# Mutating an antibody against a RelE/ParE family toxin

The target was a RelE/ParE family toxin from a type II toxin-antitoxin system of Shewanella algae.

Target sequence: MNMNYSVVWEDDGVSDRLQHIEHLFENAGEAVAVKANNKVSSATDLLSASPYMGVGWSGKGRRLNIPALKISLFYSVDDEMKEVRISRMLHNSIRL

The site was a largely helical surface mixing acidic and hydrophobic side chains. The binder was an antibody Fv, with heavy (HC) and light (LC) chains each numbered sequentially.

Starting design: VH: EVQLQESGPSLVKPSQTLSLTCSVTGDSITRNYWNWIRKFPGNKLEYMGYISLNGRTSYNPSLESRISITRDTSKNQYYLQLNSVTTEDTATYFCARLNFSYERDYWGQGTTLTVSS VL: QAVVTQESALTTSPGETVTLTCRSSTGAFSEVFSANWVQEKPDHLFTGLIGGTTKRMPGVPARFSGSLIGDKAALTITGAQTEDEAIYFCALSRIRSAVFGGGTKLTVL

Folding the sequences together gives this model.
């Protein structure tokens, strides 16, 4: 019935997301931070429905770009558990 | 698993400073937001404030003149101070890791503090 | 400052669907002001249920769901169970702060 995967944020991904929110809140204000955080949630909703929509990246990892925020989500897909596991959220200028 | 534990005195006299410690295991206090909440007699909850992963604080405006939240990253602890307490500050105090939408919340067990002369 | 209003008490029975509501004095919930739902069981056992108005937190049973009904936030328990007897707090939330309602005591008989 429900084909959607659960989205699980790993600890480093949570820390990345909170740093992004903190940066925006400090430099651009609460409304901007809220809108950005909502765009991250929208992107993970898309991954929940289409886990493989991102591109292949480093081994079994995958990457989904969020162009409006100039960030990428780095994630893996666990088909047995039906999970999308977000490991990192990094600005596109940062090399891994 | 993330665990939070409050500690501190159970009784404080009016006009004194309330001081509480939250000890955190299973996560680093430099990687998340860390909160204080209190529950008054009569089941009213009040959000008091937070300390961020970078050490920045934000407080409920009603408490801003009296509250201080600090941390010690080497002990993985964060602290609440509330100055100039009155009997209206009698409550159960909770530390918590709250992210408000996308991650499991963790609450301490709470510590009851009575302000009485 | 905002006032968050909830029913003081509700009674339901095992297997029934019950809906708890939450209203903010400052108007409708939005992108900036969302609803969070927290369950309290004895003694002081708090469990976050719903964040961002509709998002069930990890590990929360599927019978719990969050929604908007008009200008109110709602927590619906579809097929209530005896262990759901608890106090349920709604919070009007920003990213990093909240205003709590007075809580709804749910009795399951």
């Amino acid at each position: 019935m429900n084909m959607n995967y659960s989205v699980v944020w790993e600890d480093d991904g949570v820390s990345d997301r909170l740093q992004h929110i903190e940066h925006l809140f400090e430099n651009a204000g609460e409304a901007v931070a809220v809108k950005a955080n909502n765009k991250v949630s929208s992107a993970t909703d898309l991954l929940s429905a289409s886990p493989y929509m991102g591109v292949g990246w480093s081994g079994k990892g995958r990457r989904l770009n969020i162009p409006a925020l100039k960030i990428s989500l780095f994630y893996s897909v666990d088909d047995e558990m039906k999970e999308v596991r977000i490991s990192r959220m990094l600005h596109n200028s940062i090399r891994l | 698993e993330v665990q939070l534990q409050e500690s501190g005195p159970s009784l404080v006299k009016p006009s004194q400073t309330l001081s509480l410690t939250c000890s955190v295991t299973g996560d680093s206090i430099t990687r998340n937001y860390w909160n204080w909440i209190r529950k008054f007699p009569g089941n009213k909850l009040e959000y008091m404030g937070y300390i961020s992963l970078n050490g920045r604080t934000s407080y409920n405006p009603s408490l801003e003149s009296r509250i201080s939240i600090t941390r010690d990253t080497s002990k993985n602890q964060y602290y609440l101070q509330l100055n100039s307490v009155t009997t209206e500050d009698t409550a159960t105090y909770f530390c918590a890791r709250l992210n408000f939408s996308y991650e499991r919340d963790y609450w301490g067990q709470g510590t009851t503090l009575t302000v009485s002369s | 400052q905002a006032v968050v209003t909830q029913e003081s008490a509700l009674t339901t029975s095992p297997g029934e669907t019950v809906t708890l509501t939450c209203r903010s004095s400052t108007g409708a919930f939005s992108e900036v002001f969302s609803a969070n739902w927290v369950q309290e069981k004895p003694d002081h056992l708090f469990t976050g249920l719903i964040g961002g108005t509709t998002k069930r937190m990890p590990g929360v049973p599927a019978r719990f769901s969050g929604s908007l009904i008009g200008d109110k936030a709602a927590l619906t328990i579809t097929g209530a169970q005896t262990e759901d007897e608890a106090i349920y707090f709604c919070a009007l939330s920003r990213i990093r702060s909240a205003v709590f309602g007075g809580g709804t005591k749910l009795t399951v008989l």

Residues labelled HC or LC belong to the binder, and all others to the target. Each round was compared with the reference, the best design up to that point. All structures and changes in binding were predicted, not measured.

## Round 1: LC valine 32 to glycine

The binder with LC valine 32 to glycine was predicted to bind far more avidly than the starting design. The valine had only grazed Glu30 and Val34, and the glycine only grazed Asn38. Nearby, LC Ile95 exchanged contact with Ala33 for Phe25. These small shifts hardly explained the gain, though glycine may have let the loop settle better. This variant became the reference.

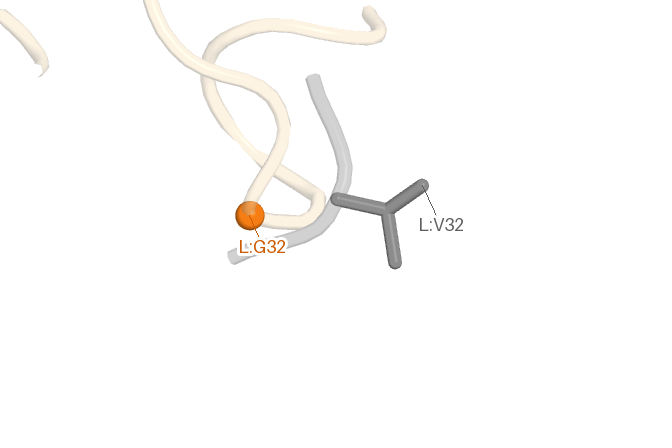
LC valine 32 to glycine, with the old binder overlaid on the new pose, the old side chain gray, the new residue orange and no target residue (blue in other close-ups) near enough to draw. Only one of the repeated predictions is pictured each time, with dashes for its possible hydrogen bonds; only those that persist from model to model count as bonds in the text.

## Round 2: HC arginine 31 to tyrosine, LC isoleucine 95 to glutamine

With HC arginine 31 to tyrosine and LC isoleucine 95 to glutamine, the modelled interaction lost much of its strength. HC Arg31 had formed a salt bridge with Asp12, while LC Ile95 had rested against Ile21, Phe25 and Val34. The variant could not be placed reliably. Losing the charge or putting an amide in a hydrophobic patch could each have hurt.

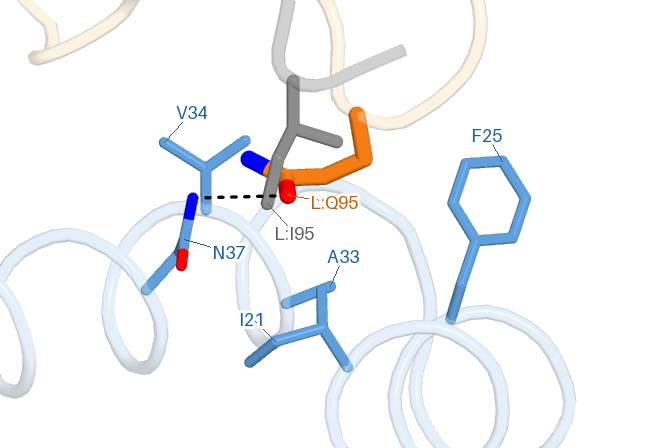
LC isoleucine 95 to glutamine, with Ile21, Phe25 and Val34.

## Round 3: HC leucine 53 to glutamine, LC isoleucine 95 to proline

In brief, the prediction for HC leucine 53 to glutamine with LC isoleucine 95 to proline was much worse. No dependable pose emerged. Glutamine put a polar group where leucine had met Leu18, and proline shortened the side chain and constrained the loop. Their effects could not be separated.

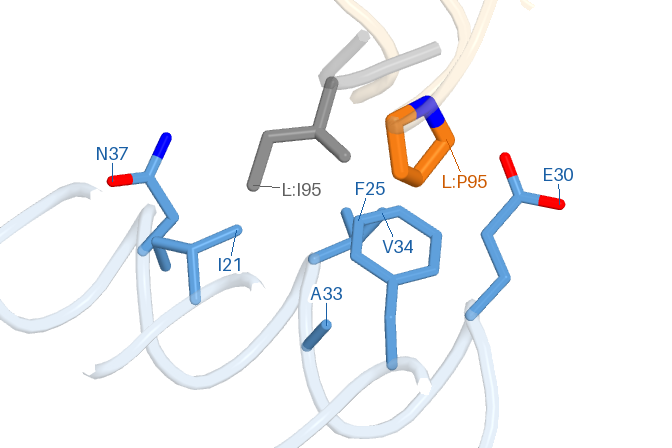
LC isoleucine 95 to proline, overlaid on the earlier pose beside Ile21, Phe25 and Val34.

## Round 4: HC asparagine 54 to serine

According to the prediction, HC asparagine 54 to serine left the binder about as good at holding the target. A hydrogen bond to Gln19 gave way to one to Glu22, while HC Tyr33 lost its own bond to Glu22. The exchange apparently brought no net benefit, and the reference stayed.

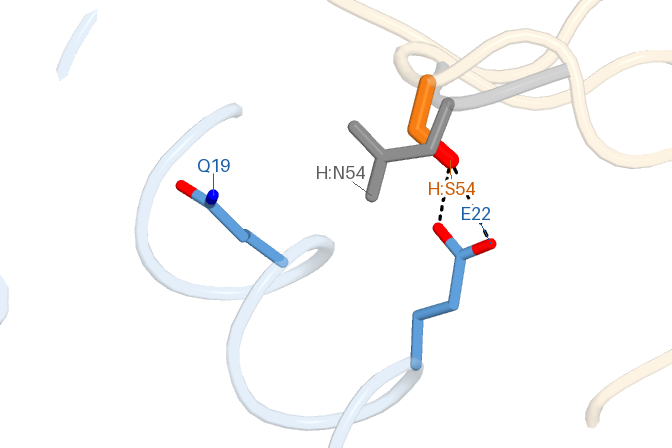
HC asparagine 54 to serine, with Gln19 and Glu22.

## Round 5: HC arginine 31 to asparagine, HC leucine 53 to phenylalanine

The binder with HC arginine 31 to asparagine and HC leucine 53 to phenylalanine was expected to bind less avidly than the reference. The asparagine merely brushed Asp11, and the Asp12 salt bridge was gone. The phenylalanine kept contact with Leu18 and added Gln19. Either the lost charge or the bulkier ring might have been responsible.

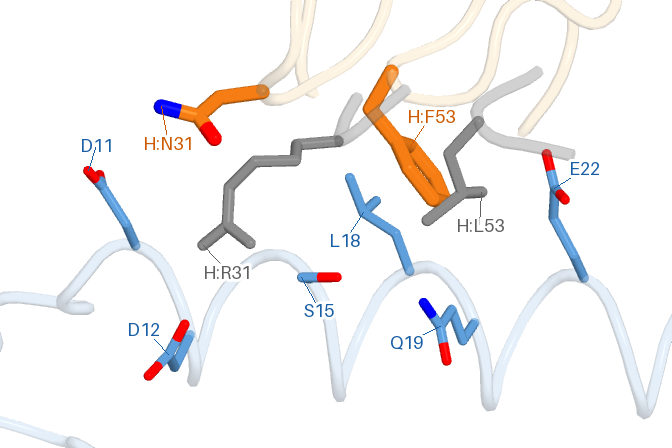
HC arginine 31 to asparagine and HC leucine 53 to phenylalanine, with Asp11, Asp12, Leu18 and Gln19.

## Round 6: HC leucine 53 to arginine

The HC leucine 53 to arginine variant lost a great deal of predicted strength against the reference. Its placement was uncertain, but this time a single mutation was responsible. Despite the acidic residues nearby, the spot against Leu18 seemed to suit a compact hydrophobic side chain better than a long, charged one.

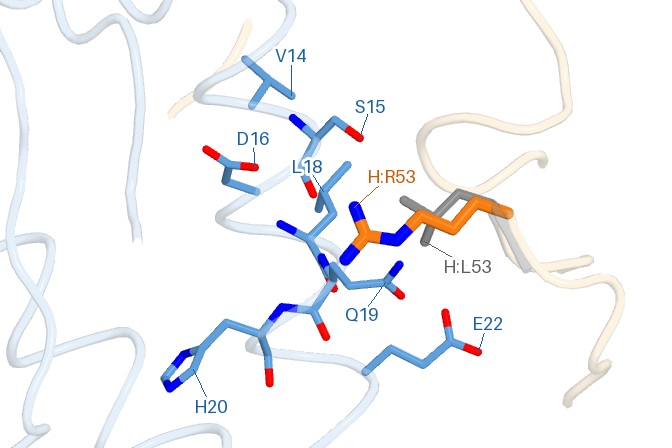
HC leucine 53 to arginine, overlaid on the earlier pose beside Leu18, Gln19 and Glu22.

## Round 7: HC asparagine 54 to threonine

In a word, the forecast for HC asparagine 54 to threonine was neutral. Like serine, threonine bonded to Glu22 in place of Gln19, suggesting that several small polar side chains could serve here. The reference was unchanged.

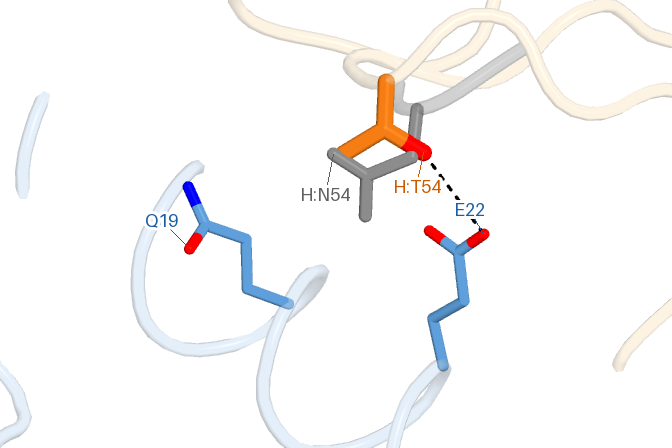
HC asparagine 54 to threonine, with Gln19 and Glu22.

## Round 8: HC tyrosine 33 to phenylalanine, LC isoleucine 95 to lysine

By the prediction, HC tyrosine 33 to phenylalanine with LC isoleucine 95 to lysine made the binder far worse at holding the target. The phenylalanine still lay against Leu18 but could not hydrogen-bond to Glu22. The lysine kept Phe25 and met Glu30, bonding to it through the backbone, but abandoned Ile21 and Val34. That lost hydrophobic contact was a plausible, unisolated cause.

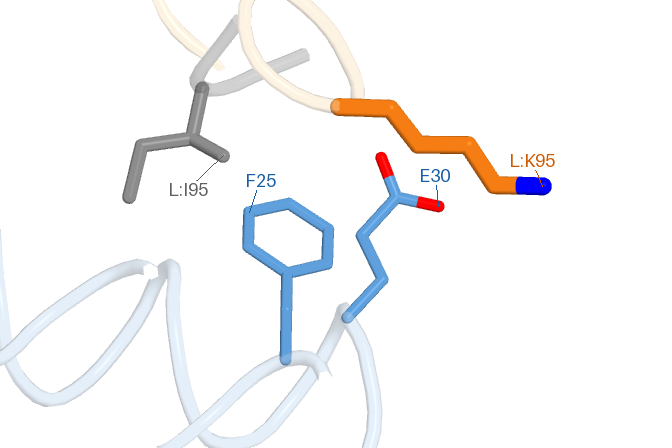
LC isoleucine 95 to lysine, with Phe25 and Glu30 and the old binder overlaid on the new pose.

## Round 9: HC asparagine 99 to valine

The binder with HC asparagine 99 to valine was predicted to bind about as avidly as the reference. Asparagine had skimmed Val14, and valine skimmed Val14 and Leu18, probably too lightly for its hydrophobicity to matter. It was not kept.

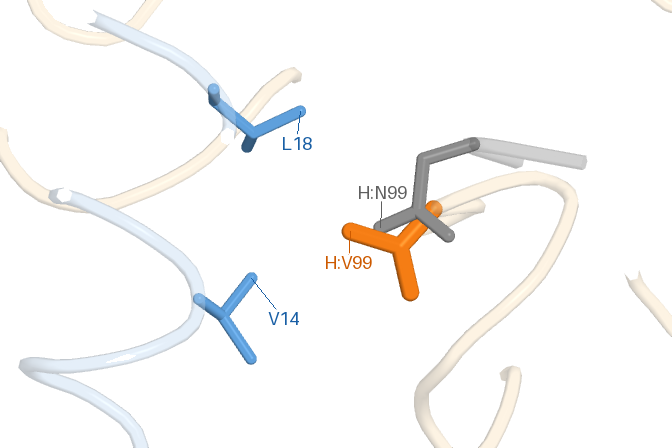
HC asparagine 99 to valine, with Val14 and Leu18.

## Round 10: HC arginine 31 to lysine, HC glutamate 103 to leucine

With HC arginine 31 to lysine and HC glutamate 103 to leucine, the computed interaction roughly kept its strength. Lysine retained the charge but lost the contacts with Asp11 and Asp12, while leucine sat more closely against Val14 than glutamate had. A loss and a gain may have cancelled, or neither mattered much. The reference stood.

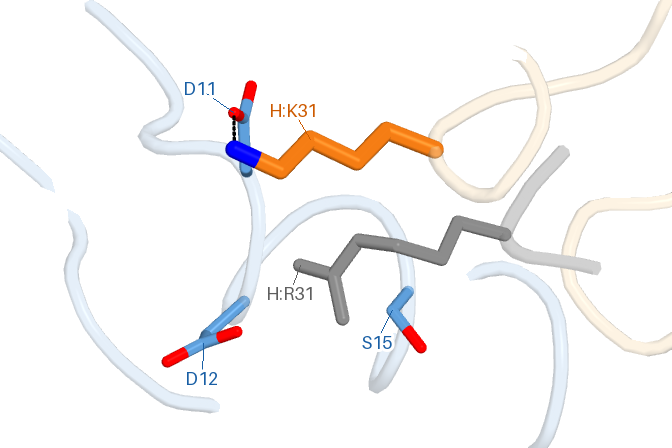
HC arginine 31 to lysine, with Asp11, Asp12 and Ser15.

## Round 11: HC tyrosine 102 to phenylalanine

Summed up in a word, the prediction for HC tyrosine 102 to phenylalanine was better. The ring kept Arg17 and Leu18 and also reached Trp9 and Val14, while HC Arg31 gained a salt bridge to Asp11. In this design, removing the hydroxyl apparently helped the ring settle among hydrophobic neighbours. The variant became the reference.

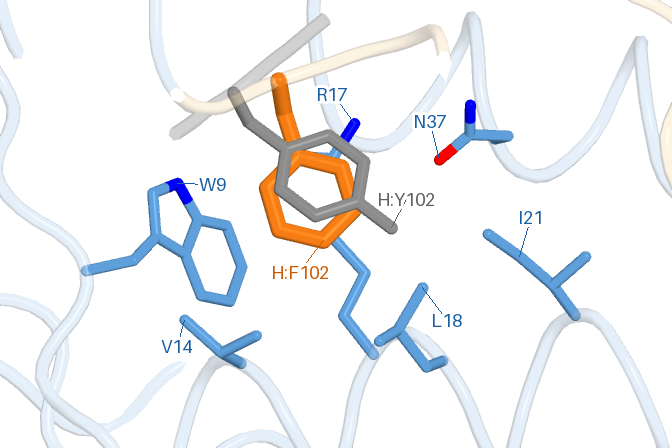
HC tyrosine 102 to phenylalanine, with Trp9, Val14, Arg17 and Leu18.

## Round 12: HC serine 101 to alanine, LC arginine 96 to alanine

According to the prediction, HC serine 101 to alanine with LC arginine 96 to alanine improved the binder's hold. HC position 101 made no lasting contact before or after. LC Ala96 gave up the arginine's salt bridges to Glu22 and Glu26 and its contact with Phe25, but HC Tyr33 gained contacts with Glu22 and Phe25. Removing the arginine may have made room, although neither mutation was tested alone. Both were carried forward.

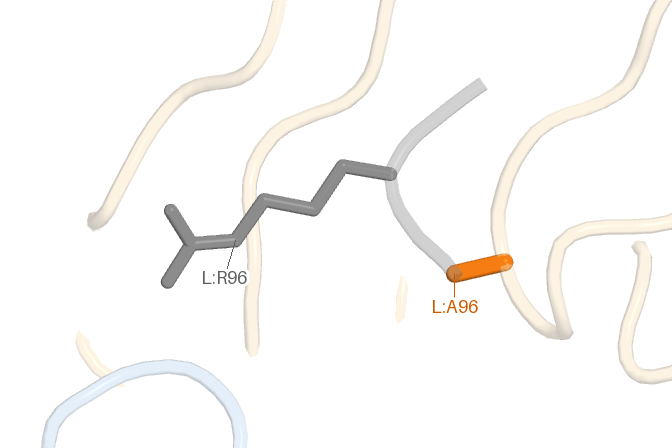
LC arginine 96 to alanine, with the old binder overlaid on the new pose and no target residue near enough to draw.

## Round 13: HC asparagine 54 to serine, HC phenylalanine 102 to serine

The binder with HC asparagine 54 to serine and HC phenylalanine 102 to serine was expected to bind less avidly than the reference. HC Ser54 bonded to Glu22, whereas the asparagine had by now been bonding to Glu26. HC Ser102 lost the ring's contacts with Arg17, Leu18 and Ile21. Given round 4, the missing ring was the likelier cause.

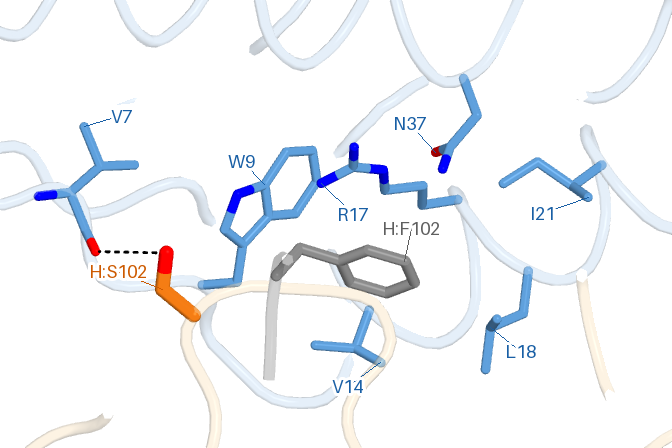
HC phenylalanine 102 to serine, with Arg17, Leu18 and Ile21.

## Round 14: HC tyrosine 33 to phenylalanine

The HC tyrosine 33 to phenylalanine variant kept roughly the predicted strength of the reference. The ring still met Leu18 and Glu22 but lost Ile21, Phe25 and its hydrogen bonds to Glu22. HC Asn54 bonded to Glu22, perhaps compensating. The mutation was not kept, but its mildness pointed toward LC Lys95 as the problem in round 8.

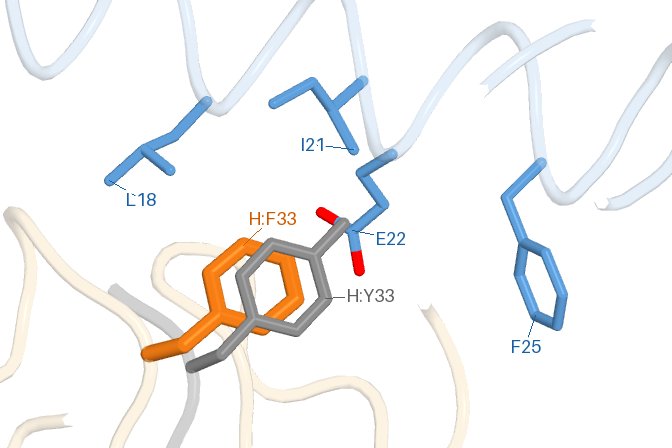
HC tyrosine 33 to phenylalanine, with Leu18, Ile21, Glu22 and Phe25.

## Round 15: HC tyrosine 50 to leucine, HC asparagine 99 to valine

In a word, the forecast for HC tyrosine 50 to leucine with HC asparagine 99 to valine was worse. The leucine lost tyrosine's glancing contact with Phe25, as HC Tyr33 also left that residue. HC position 99 grazed Leu18 either way. Since the valine had been neutral earlier, HC Tyr50 may have been supporting its neighbours.

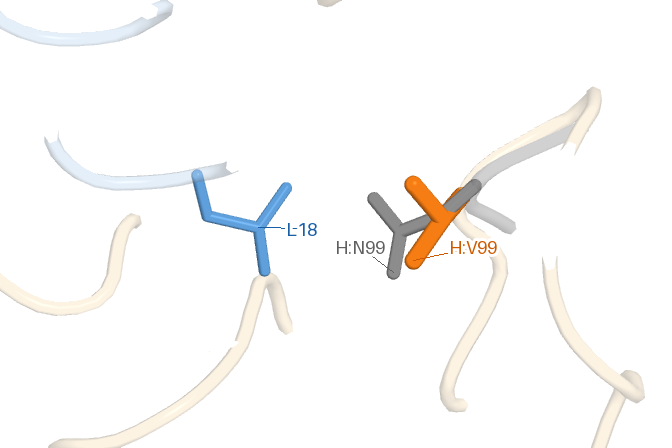
HC asparagine 99 to valine, with Leu18.

## Round 16: HC asparagine 54 to serine, HC phenylalanine 102 to tyrosine

By the prediction, HC asparagine 54 to serine with HC phenylalanine 102 to tyrosine made the binder better at holding the target. The serine again traded Glu26 for Glu22, and HC Arg31 gained bonds to Asp11, Asp12 and Ser15. The tyrosine only brushed Arg17, Asn37 and Ser41, so its contacts did not explain the gain.

This variant differed from that of round 13 only at HC position 102, showing that tyrosine was favored over serine. The contrast with round 11 suggested that the choice between aromatic rings depended on the surrounding mutations. This became the reference.

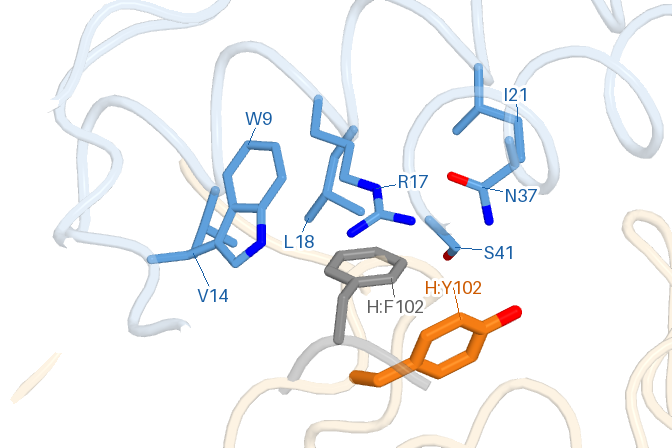
HC phenylalanine 102 to tyrosine, with Arg17, Leu18, Ile21, Asn37 and Ser41.

## The resulting design

Round 16 gave the best design, with a confidently modelled interface and far better predicted binding than the start. It carried LC Gly32, LC Ala96, HC Ser54 and HC Ala101, with HC Tyr102 restored.

Final design: VH: EVQLQESGPSLVKPSQTLSLTCSVTGDSITRNYWNWIRKFPGNKLEYMGYISLSGRTSYNPSLESRISITRDTSKNQYYLQLNSVTTEDTATYFCARLNFAYERDYWGQGTTLTVSS VL: QAVVTQESALTTSPGETVTLTCRSSTGAFSEGFSANWVQEKPDHLFTGLIGGTTKRMPGVPARFSGSLIGDKAALTITGAQTEDEAIYFCALSRIASAVFGGGTKLTVL

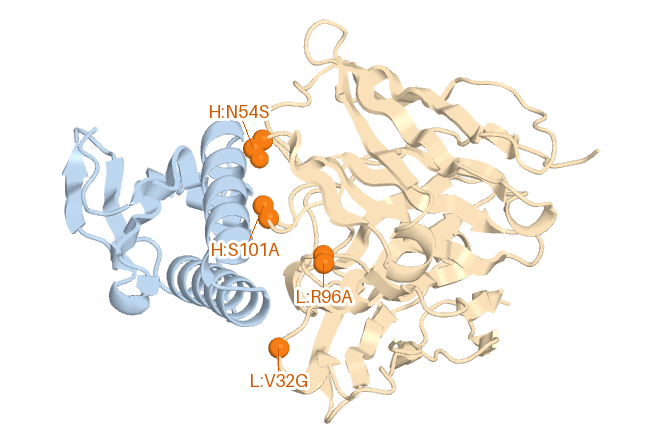
The final complex, with the target pale blue, the binder pale orange and side chains differing from the start as orange spheres.

## What the target wanted from a binder

The predictions favored a hydrophobic centre: HC Leu53 against Leu18, and LC Ile95 against Ile21, Phe25 and Val34. HC Phe100, never mutated, also covered Leu18 and Ile21. Aromatic rings suited HC positions 33 and 102, and probably 50.

Around that centre, HC Ser52 and HC Ser54 offered hydroxyls to Glu22. Salt bridges joined HC Arg31 to Asp12, HC Arg56 to Glu26, LC Arg94 to Glu30 and LC Lys55 to Asp45, although the last three went untested. More charge was not automatically better, since the best design did without LC Arg96.

The predictions favored glycine over valine at LC position 32. They argued against arginine at HC position 53 and serine at HC position 102 and, from paired mutations only, against glutamine, proline or lysine at LC position 95.